Mutational analysis of a nanobody designed against the CapF C-terminal domain

The starting design is a nanobody (VHH) of 118 residues, modelled with all three CDR loops against its target, a capsular polysaccharide assembling protein CapF C-terminal domain-containing protein from Bacteroidota.

Target sequence: MKITPLDSFSRDDRGYISEYTHERTGQHLIVFSKAGAVRGGHYHKGLSPSKDPEITILLSGTCTFTWRLAGELDSQSAQVVAPARVEVPPGVWHALYADTDTSFIEMNSLDEHVADTFYEE

Starting nanobody sequence: QVQLVQSGGGLVQAGGSLRLSCAASVRISSLLLMGWYRQAPGKQRELVADIYFTGNKEYADSGKGRFTISRDNAKNTVYLQMNRLKPEDTAVYYCHASRDDYIYPDAWGQGTQVTVSS

In silico complex, binder last:
């Protein structure tokens, strides 16, 4: 799992402006989560190209990602502060806790997500 | 689907203790949260306690200081320890779990009666 802060070329009292790489065409998910919300709790197998890796752009807020290889017991956690890019490889179980209100884009359609979502036994 | 099987409950005198158990059909470390609700006759179902995948716990005011939620990942089981029970705690207690809010609704246990007598 790779977390990359996005450099802001503009940051002031109004907020920030940052760029992210547009790598995928088609539909993307826009997800808003209130502080305290939990999401994920799954992994992907890379059956959809958009899940090898899954790419998430955290637009606003702060969240805590927890991840592990699917089937393993040991987890890692990191706090992610917007703006940031998060890459999740296939076979990685992951979950998100919203520390604040958060918004993110996930570079896949809902159909692609549902078709390539799996749970630990 | 996640299946939840509850055990524990029953009749107890005021001031007594009970421990409710809820076994999941999947590893509970893979769930976003598990917890307990209760419903007394003629009242709405209300939260009692939750435990999140982070290990963080949340308690409703009615049981705070008397109730403890815990989990045993090896047994795929979540517990509610209820101490210093009051007649007001009489209700049907339901285990619940959330796996993924995109695809699945929350799972619910069958319910267990807790009756606290004076």
């Amino acid at each position: 799992m790779k977390i990359t802060p996005l450099d802001s070329f503009s940051r002031d009292d109004r907020g920030y402006i940052s760029e992210y790489t547009h790598e995928r065409t088609g539909q993307h998910l826009i997800v808003f989560s209130k502080a305290g919300a939990v999401r994920g709790g799954h992994y992907h197998k890379g059956l959809s190209p958009s899940k090898d890796p899954e790419i998430t752009i955290l637009l606003s807020g702060t969240c805590t990602f927890t991840w592990r290889l699917a089937g393993e017991l040991d987890s890692q956690s990191a706090q992610v502060v917007a703006p940031a890019r998060v890459e999740v490889p296939p076979g990685v179980w992951h979950a998100l806790y919203a520390d604040t209100d958060t918004s993110f884009i996930e570079m896949n359609s809902l159909d692609e997500h549902v078709a390539d979502t799996f749970y630990e036994e | 689907q996640v299946q939840l099987v509850q055990s524990g409950g029953g009749l107890v005198q005021a001031g007594g203790s009970l421990r409710l158990s809820c076994a999941a059909s999947v590893r509970i470390s893979s769930l976003l949260l598990m917890g307990w609700y209760r419903q007394a006759p003629g009242k709405q179902r209300e939260l009692v306690a939750d435990i999140y995948f982070t290990g963080n716990k949340e308690y409703a005011d009615s049981g705070k200081g008397r109730f403890t939620i815990s989990r045993d990942n090896a047994k795929n089981t979540v517990y509610l320890q209820m101490n210093r029970l009051k007649p007001e705690d009489t209700a049907v207690y339901y285990c619940h779990a959330s796996r993924d809010d995109y695809i699945y609704p929350d799972a619910w246990g069958q319910g267990t009666q807790v009756t606290v007598s004076s």

Residues are numbered sequentially along each chain, not by an antibody scheme. In CDR1, Arg27 forms a salt bridge with the target's Glu120, Ser29 makes a backbone hydrogen bond to its Arg68, and Leu32 covers its Val38, Arg39 and Gly40. From CDR2, Tyr52, Phe53 and Thr54 lie on the target's strands around Val38 and Tyr97. In CDR3, Asp101 pairs with the target's Arg39, while Arg99, Asp100 and Tyr104 gather around its Tyr119. All structures here, and all judgements of whether binding rises, falls or holds, come from computation rather than measurement.

Step 1. T54N probably improves binding. This CDR2 position rests against the target's Tyr97 whether it holds threonine or asparagine, so the contacts do not explain the gain. The side chain stays small and polar, trading a branched hydroxyl-bearing group for an amide. The mutation is carried forward.

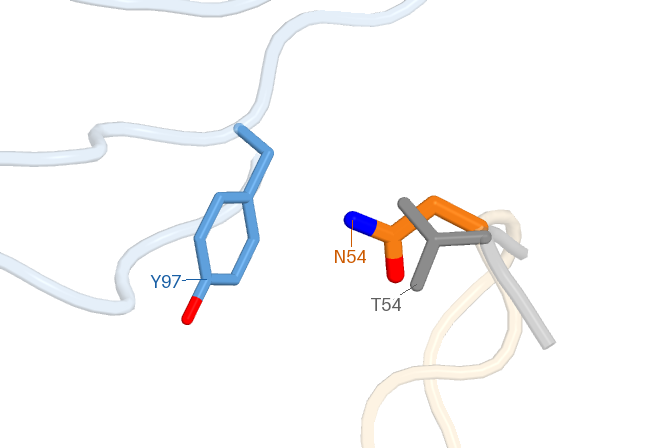
T54N beside the target's Tyr97, with the old side chain in gray, the new one in orange and target residues in blue. In every panel, a dashed line is a polar contact in that particular model; the text follows the consensus of the predictions, so the two can differ.

Step 2. Applied to the best design so far, R99F is predicted to disfavor binding strongly. The nanobody's Arg99, in CDR3, lies along the target's Tyr119 and hydrogen-bonds to the backbone of Glu120. With phenylalanine there, the complex cannot be modelled reliably. A rigid, nonpolar ring is presumably a poor substitute for a long, flexible side chain beside this polar loop, and Arg99 stays.

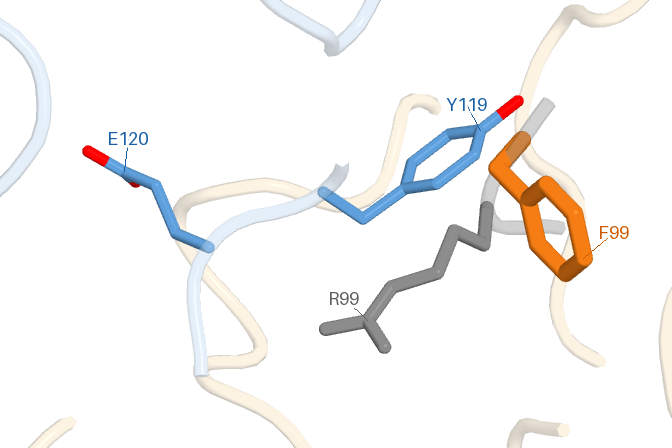
R99F with the target's Tyr119 and Glu120.

Step 3. With R27K in place, the binder is expected to underperform the best design so far. In that design's model, Arg27 of CDR1 leans on the target's Leu73 and hydrogen-bonds to the backbone of Glu121, whereas the variant has no dependable placement. Since lysine keeps the positive charge, the loss suggests that arginine's reach or its flat group of hydrogen-bond donors matters. The mutation is dropped.

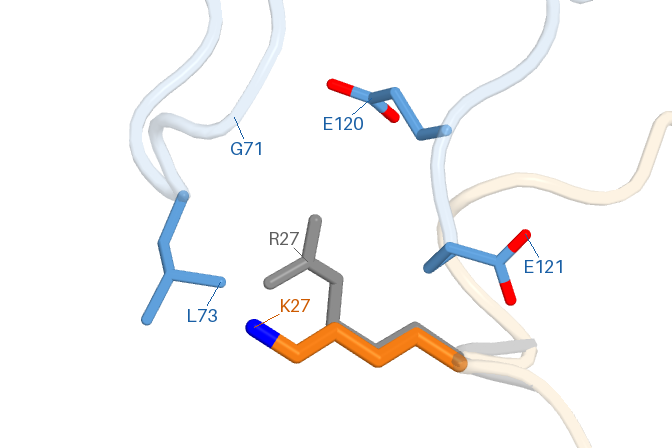
R27K, laid onto the earlier design's pose, with the target's Gly71, Leu73, Glu120 and Glu121.

Step 4. Computationally, the binder carrying F53W compares very unfavorably with the best design so far. Phe53 of CDR2 sits on a largely nonpolar patch of the target's strands, formed by Val38, Thr66, Trp93, Ala95, Leu96 and Tyr97. Tryptophan is also aromatic, yet it leaves the binding mode uncertain. The patch may fit a single ring too closely to admit a double one, and phenylalanine is retained.

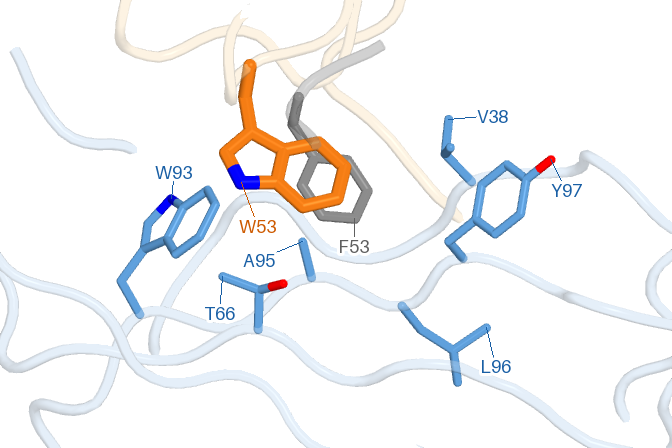
F53W with the target's Val38, Thr66, Trp93, Ala95, Leu96 and Tyr97.

Step 5. L32Y+Y52F+D100R probably impairs binding severely. Beforehand, the nanobody's Leu32 covers the target from Val38 to Gly41, Tyr52 touches Val38 and Tyr97, and Asp100 hydrogen-bonds to His42 and Tyr119. The variant enlarges the first side chain, removes a hydroxyl from the second and reverses the charge of the third. No trustworthy complex emerges, and the loss cannot be assigned to any one mutation. None is kept.

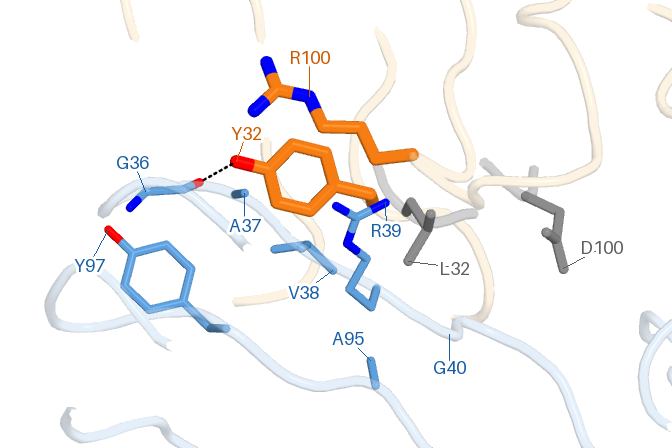
L32Y and D100R near the target's Val38, Arg39, Gly40, Ala95 and Tyr97.

Step 6. Applied to the best design so far, E58K is predicted to favor binding. Neither glutamate nor lysine at this CDR2 position touches the target consistently, and the nanobody's Arg27 even loses its hydrogen bond to the target's Glu121 backbone. The contacts therefore offer no explanation, although a more positive binder might suit a target that is acidic overall. Lys58 joins Asn54 in the design.

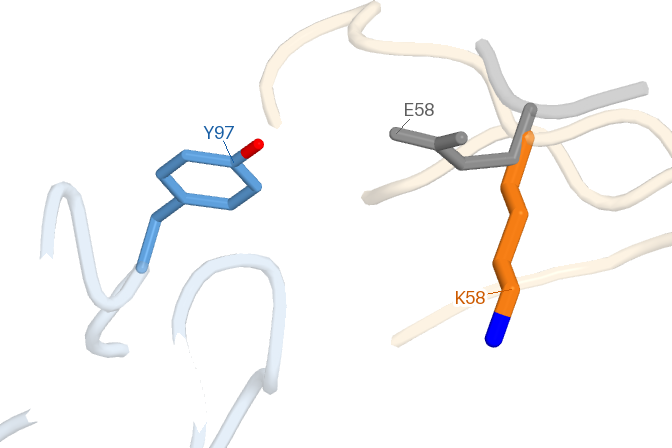
E58K with the target's Tyr97.

Step 7. With L32A in place, the binder is expected to fall far short of the best design so far. Leu32 of CDR1 lies over the target's Val38, Arg39, Gly40 and Gly41, where the glycines leave the backbone open to close packing. The alanine variant finds no convincing position on the target. A methyl group is likely too short to cover this surface, so leucine remains.

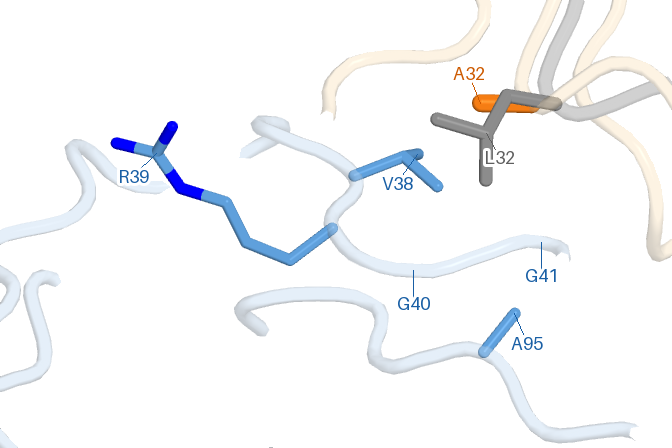
L32A with the target's Val38, Arg39, Gly40, Gly41 and Ala95.

Step 8. Computationally, the binder carrying S29E binds comparably to the best design so far. Both serine and glutamate at this CDR1 position make a backbone hydrogen bond to the target's Arg68, which plausibly explains why the side chain matters little. The new carboxylate forms no salt bridge with that arginine, and the mutation is not adopted.

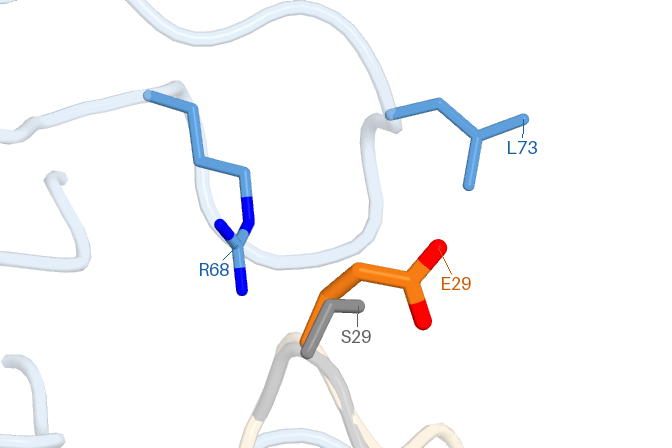
S29E with the target's Arg68 and Leu73.

Step 9. F53L probably weakens binding greatly. The nanobody's Phe53 spans the target's Val38, Thr66, Ala95, Leu96 and Tyr97, but with leucine the model no longer settles on a clear arrangement. Leucine is hydrophobic, though smaller and not flat. Taken with the tryptophan result, this suggests that the patch needs the size and shape of a phenyl ring, and Phe53 is kept.

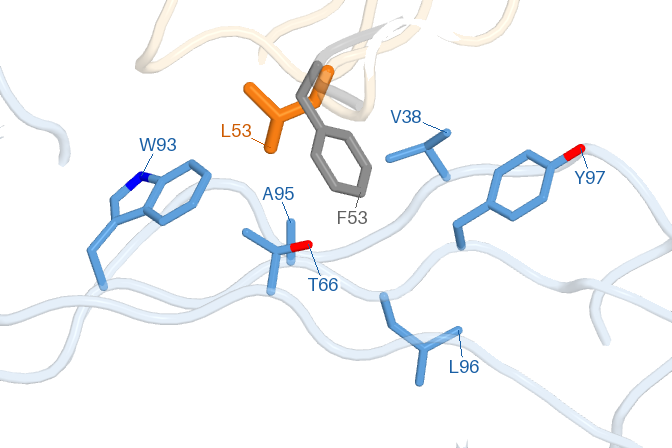
F53L with the target's Val38, Thr66, Trp93, Ala95, Leu96 and Tyr97.

Step 10. Applied to the best design so far, D101I is predicted to disfavor binding heavily. Asp101 of CDR3 rests against the target's Arg39 and forms a salt bridge with it. Isoleucine only grazes that arginine, and the nanobody's neighboring Tyr102 loses contact with the target's Leu110. Removing the charge pair appears to loosen this part of the loop, so the aspartate stays.

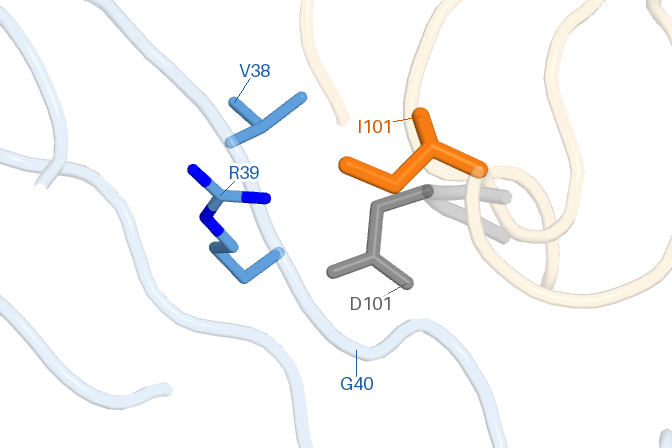
D101I with the target's Val38, Arg39 and Gly40.

Step 11. With D100V in place, the binder is expected to underperform the best design so far by a wide margin. Asp100 of CDR3 sits against the target's Tyr119 and hydrogen-bonds to it, whereas the valine variant cannot be placed with any assurance. Valine is similar in size but has no side-chain acceptor, which points to a need for polar bonding here. The mutation is discarded.

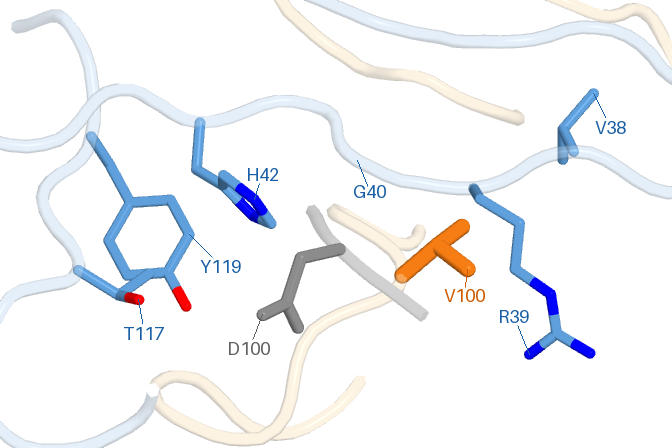
D100V, laid onto the earlier design's pose, with the target's Arg39, His42, Thr117 and Tyr119.

Step 12. Computationally, the binder carrying F53T+D101T+Y104W binds much less favorably than the best design so far. It gives up the ring on the target's strand patch and the salt bridge to Arg39, and it enlarges the aromatic residue beside Tyr119. The resulting complex is poorly defined. Earlier steps make the first two mutations plausible causes, but the effects cannot be separated, and all three are set aside.

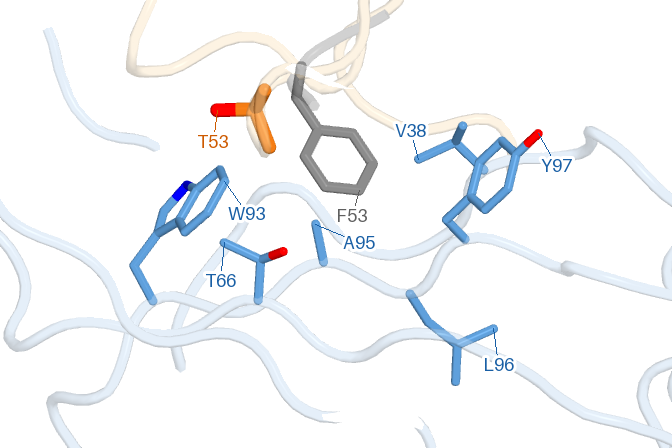
F53T with the target's Val38, Thr66, Trp93, Ala95, Leu96 and Tyr97.

Step 13. Y104D probably strengthens binding. Tyr104 of CDR3 lies against the target's Tyr119, which the shorter aspartate only brushes. Elsewhere, the nanobody's Asp100 regains its hydrogen bond to the target's His42, while Arg99 loses its bond to the Glu120 backbone and Tyr102 leaves His113. Removing the ring may let the loop settle differently, though these mixed changes do not clearly account for the gain. Asp104 is carried forward with Asn54 and Lys58.

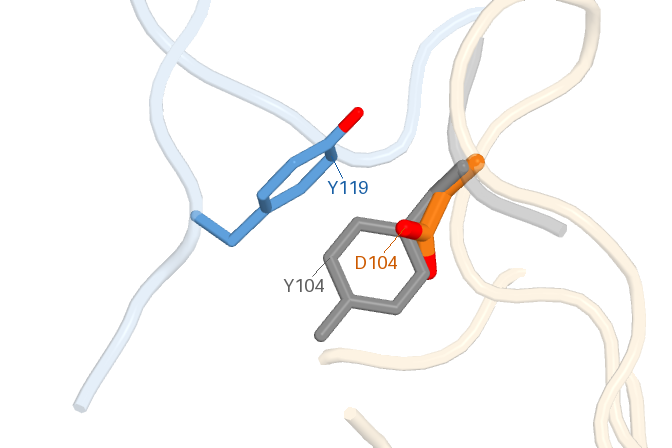
Y104D beside the target's Tyr119.

Step 14. Applied to the best design so far, R27S is predicted to disfavor binding. Although close to the like charge of the target's Arg68, the nanobody's Arg27 now forms a salt bridge with Glu120, hydrogen-bonds to the Glu72 backbone and touches Leu73. Serine makes only glancing contact with Glu121, and the nanobody's Ser30 loses its hydrogen bond to Glu120. As with lysine, the replacement seems unable to match arginine's combination of reach and bonding, and Arg27 is retained.

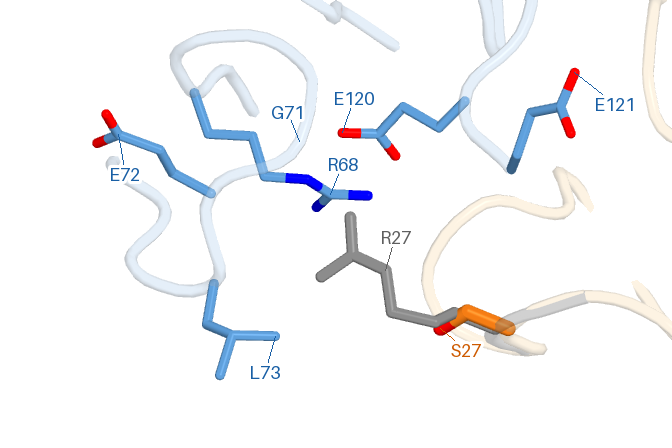
R27S with the target's Arg68, Glu72, Leu73, Glu120 and Glu121.

Step 15. With L32F in place, the binder is expected to perform far worse than the best design so far. The nanobody's Leu32 still covers the target from Val38 to Gly41, and substituting phenylalanine leaves the docking unresolved. Since alanine also fares badly, the space probably suits a medium-sized aliphatic side chain, with little room for a rigid ring. Leucine is kept.

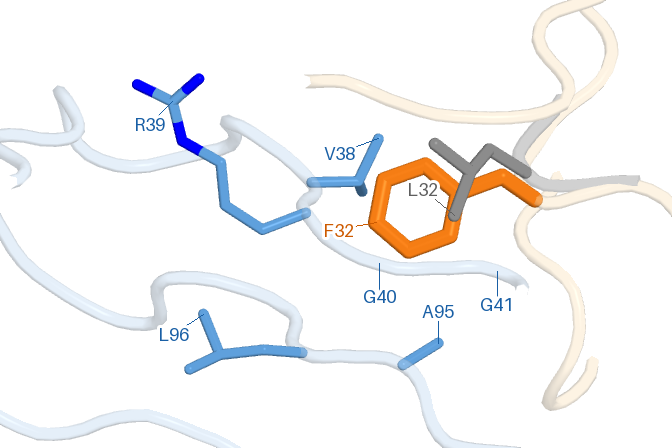
L32F with the target's Val38, Arg39, Gly40, Gly41, Ala95 and Leu96.

Step 16. Computationally, the binder carrying M34V+Y52T+N56R compares favorably with the best design so far. Position 34 in CDR1 has no lasting target contact with either side chain. In CDR2, Thr52 keeps the contacts that tyrosine makes with the target's Val38 and Tyr97. Arg56 stays against Tyr97 but exchanges the asparagine's hydrogen bond to it for a salt bridge with the target's Asp99. That charge pair is a plausible contributor, although no variant isolates it. All three mutations are carried forward.

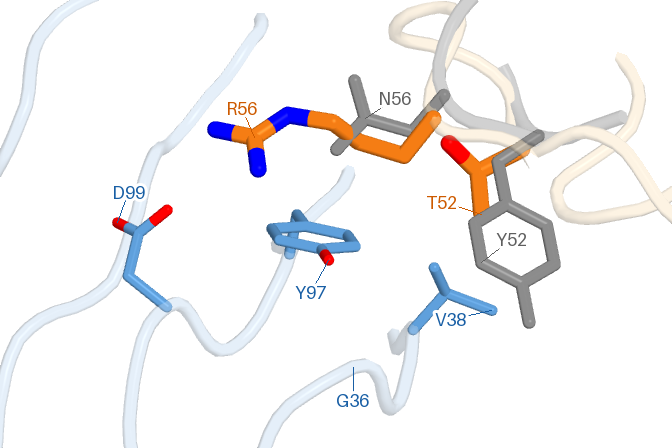
Y52T and N56R with the target's Val38, Tyr97 and Asp99.

Step 17. N54Y probably impairs binding. The nanobody's Asn54 rests against the target's Tyr97, whereas tyrosine loses that contact and merely skims Thr64 and Thr66. Threonine and asparagine both maintain the Tyr97 contact, so the larger ring may not fit in the same place. Asn54 remains.

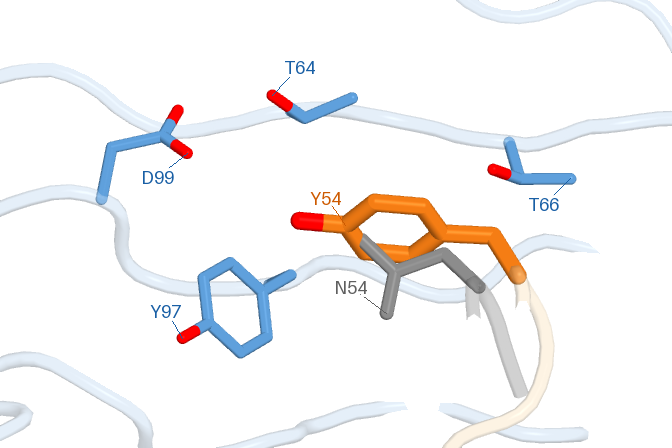
N54Y with the target's Thr64, Thr66, Tyr97 and Asp99.

Step 18. Applied to the best design so far, L32H+R56F+I103Q is predicted to disfavor binding strongly. His32 gains a hydrogen bond to the target's Gly40 backbone but no longer reaches Gly41. Phe56 keeps the Tyr97 contact without the salt bridge to Asp99, and Gln103 touches Val114 but loses Thr117. Elsewhere, the nanobody's Ser29, Asp100 and Asp104 lose their respective links to the target's Arg68, His42 and Tyr119, while Phe53 reaches Trp93 and Arg99 bonds to the Glu120 backbone. The losses apparently outweigh the gains, though no single mutation can be blamed, and none is adopted.

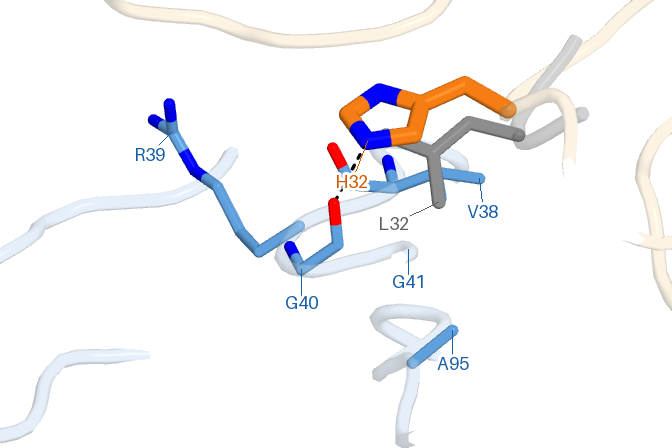
L32H with the target's Val38, Arg39, Gly40, Gly41 and Ala95.

The best design overall is that of step 16, which carries M34V+Y52T+T54N+N56R+E58K+Y104D. It is predicted to bind far better than the starting nanobody, and its interface is modelled with confidence.

Final nanobody sequence: QVQLVQSGGGLVQAGGSLRLSCAASVRISSLLLVGWYRQAPGKQRELVADITFNGRKKYADSGKGRFTISRDNAKNTVYLQMNRLKPEDTAVYYCHASRDDYIDPDAWGQGTQVTVSS

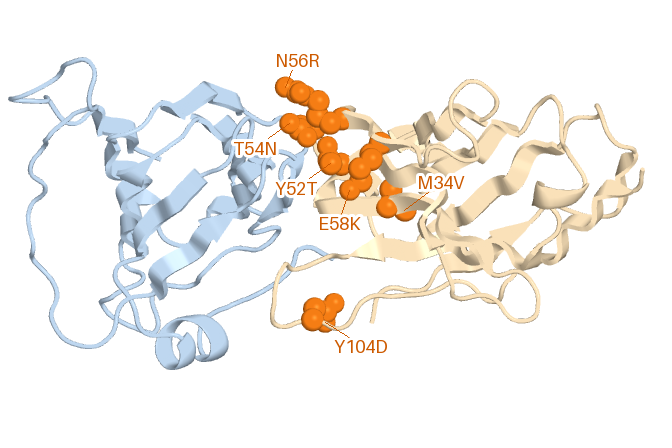
The final complex, with the target in pale blue, the nanobody in pale orange and the side chains that differ from the start as orange spheres.

For this target, the predictions favor a closely fitted nonpolar center: phenylalanine at binder position 53 on the strand patch around Val38, Ala95 and Tyr97, and leucine at 32 over the stretch from Val38 to Gly41. Around it, they favor aspartate at 101 to pair with the target's Arg39, aspartate at 100 to bond with His42 or Tyr119, and arginines at 27 and 99 near Glu120 and Tyr119. At the edges they prefer asparagine at 54, lysine at 58 and aspartate at 104. They also support arginine at 56 facing the target's Asp99, though only as tested together with Val34 and Thr52, while position 29 accepts either serine or glutamate. The changes to avoid, on these predictions, are larger or smaller side chains at 32 and 53, nonpolar replacements at 99 to 101, lysine or serine at 27, and a bulky ring at 54.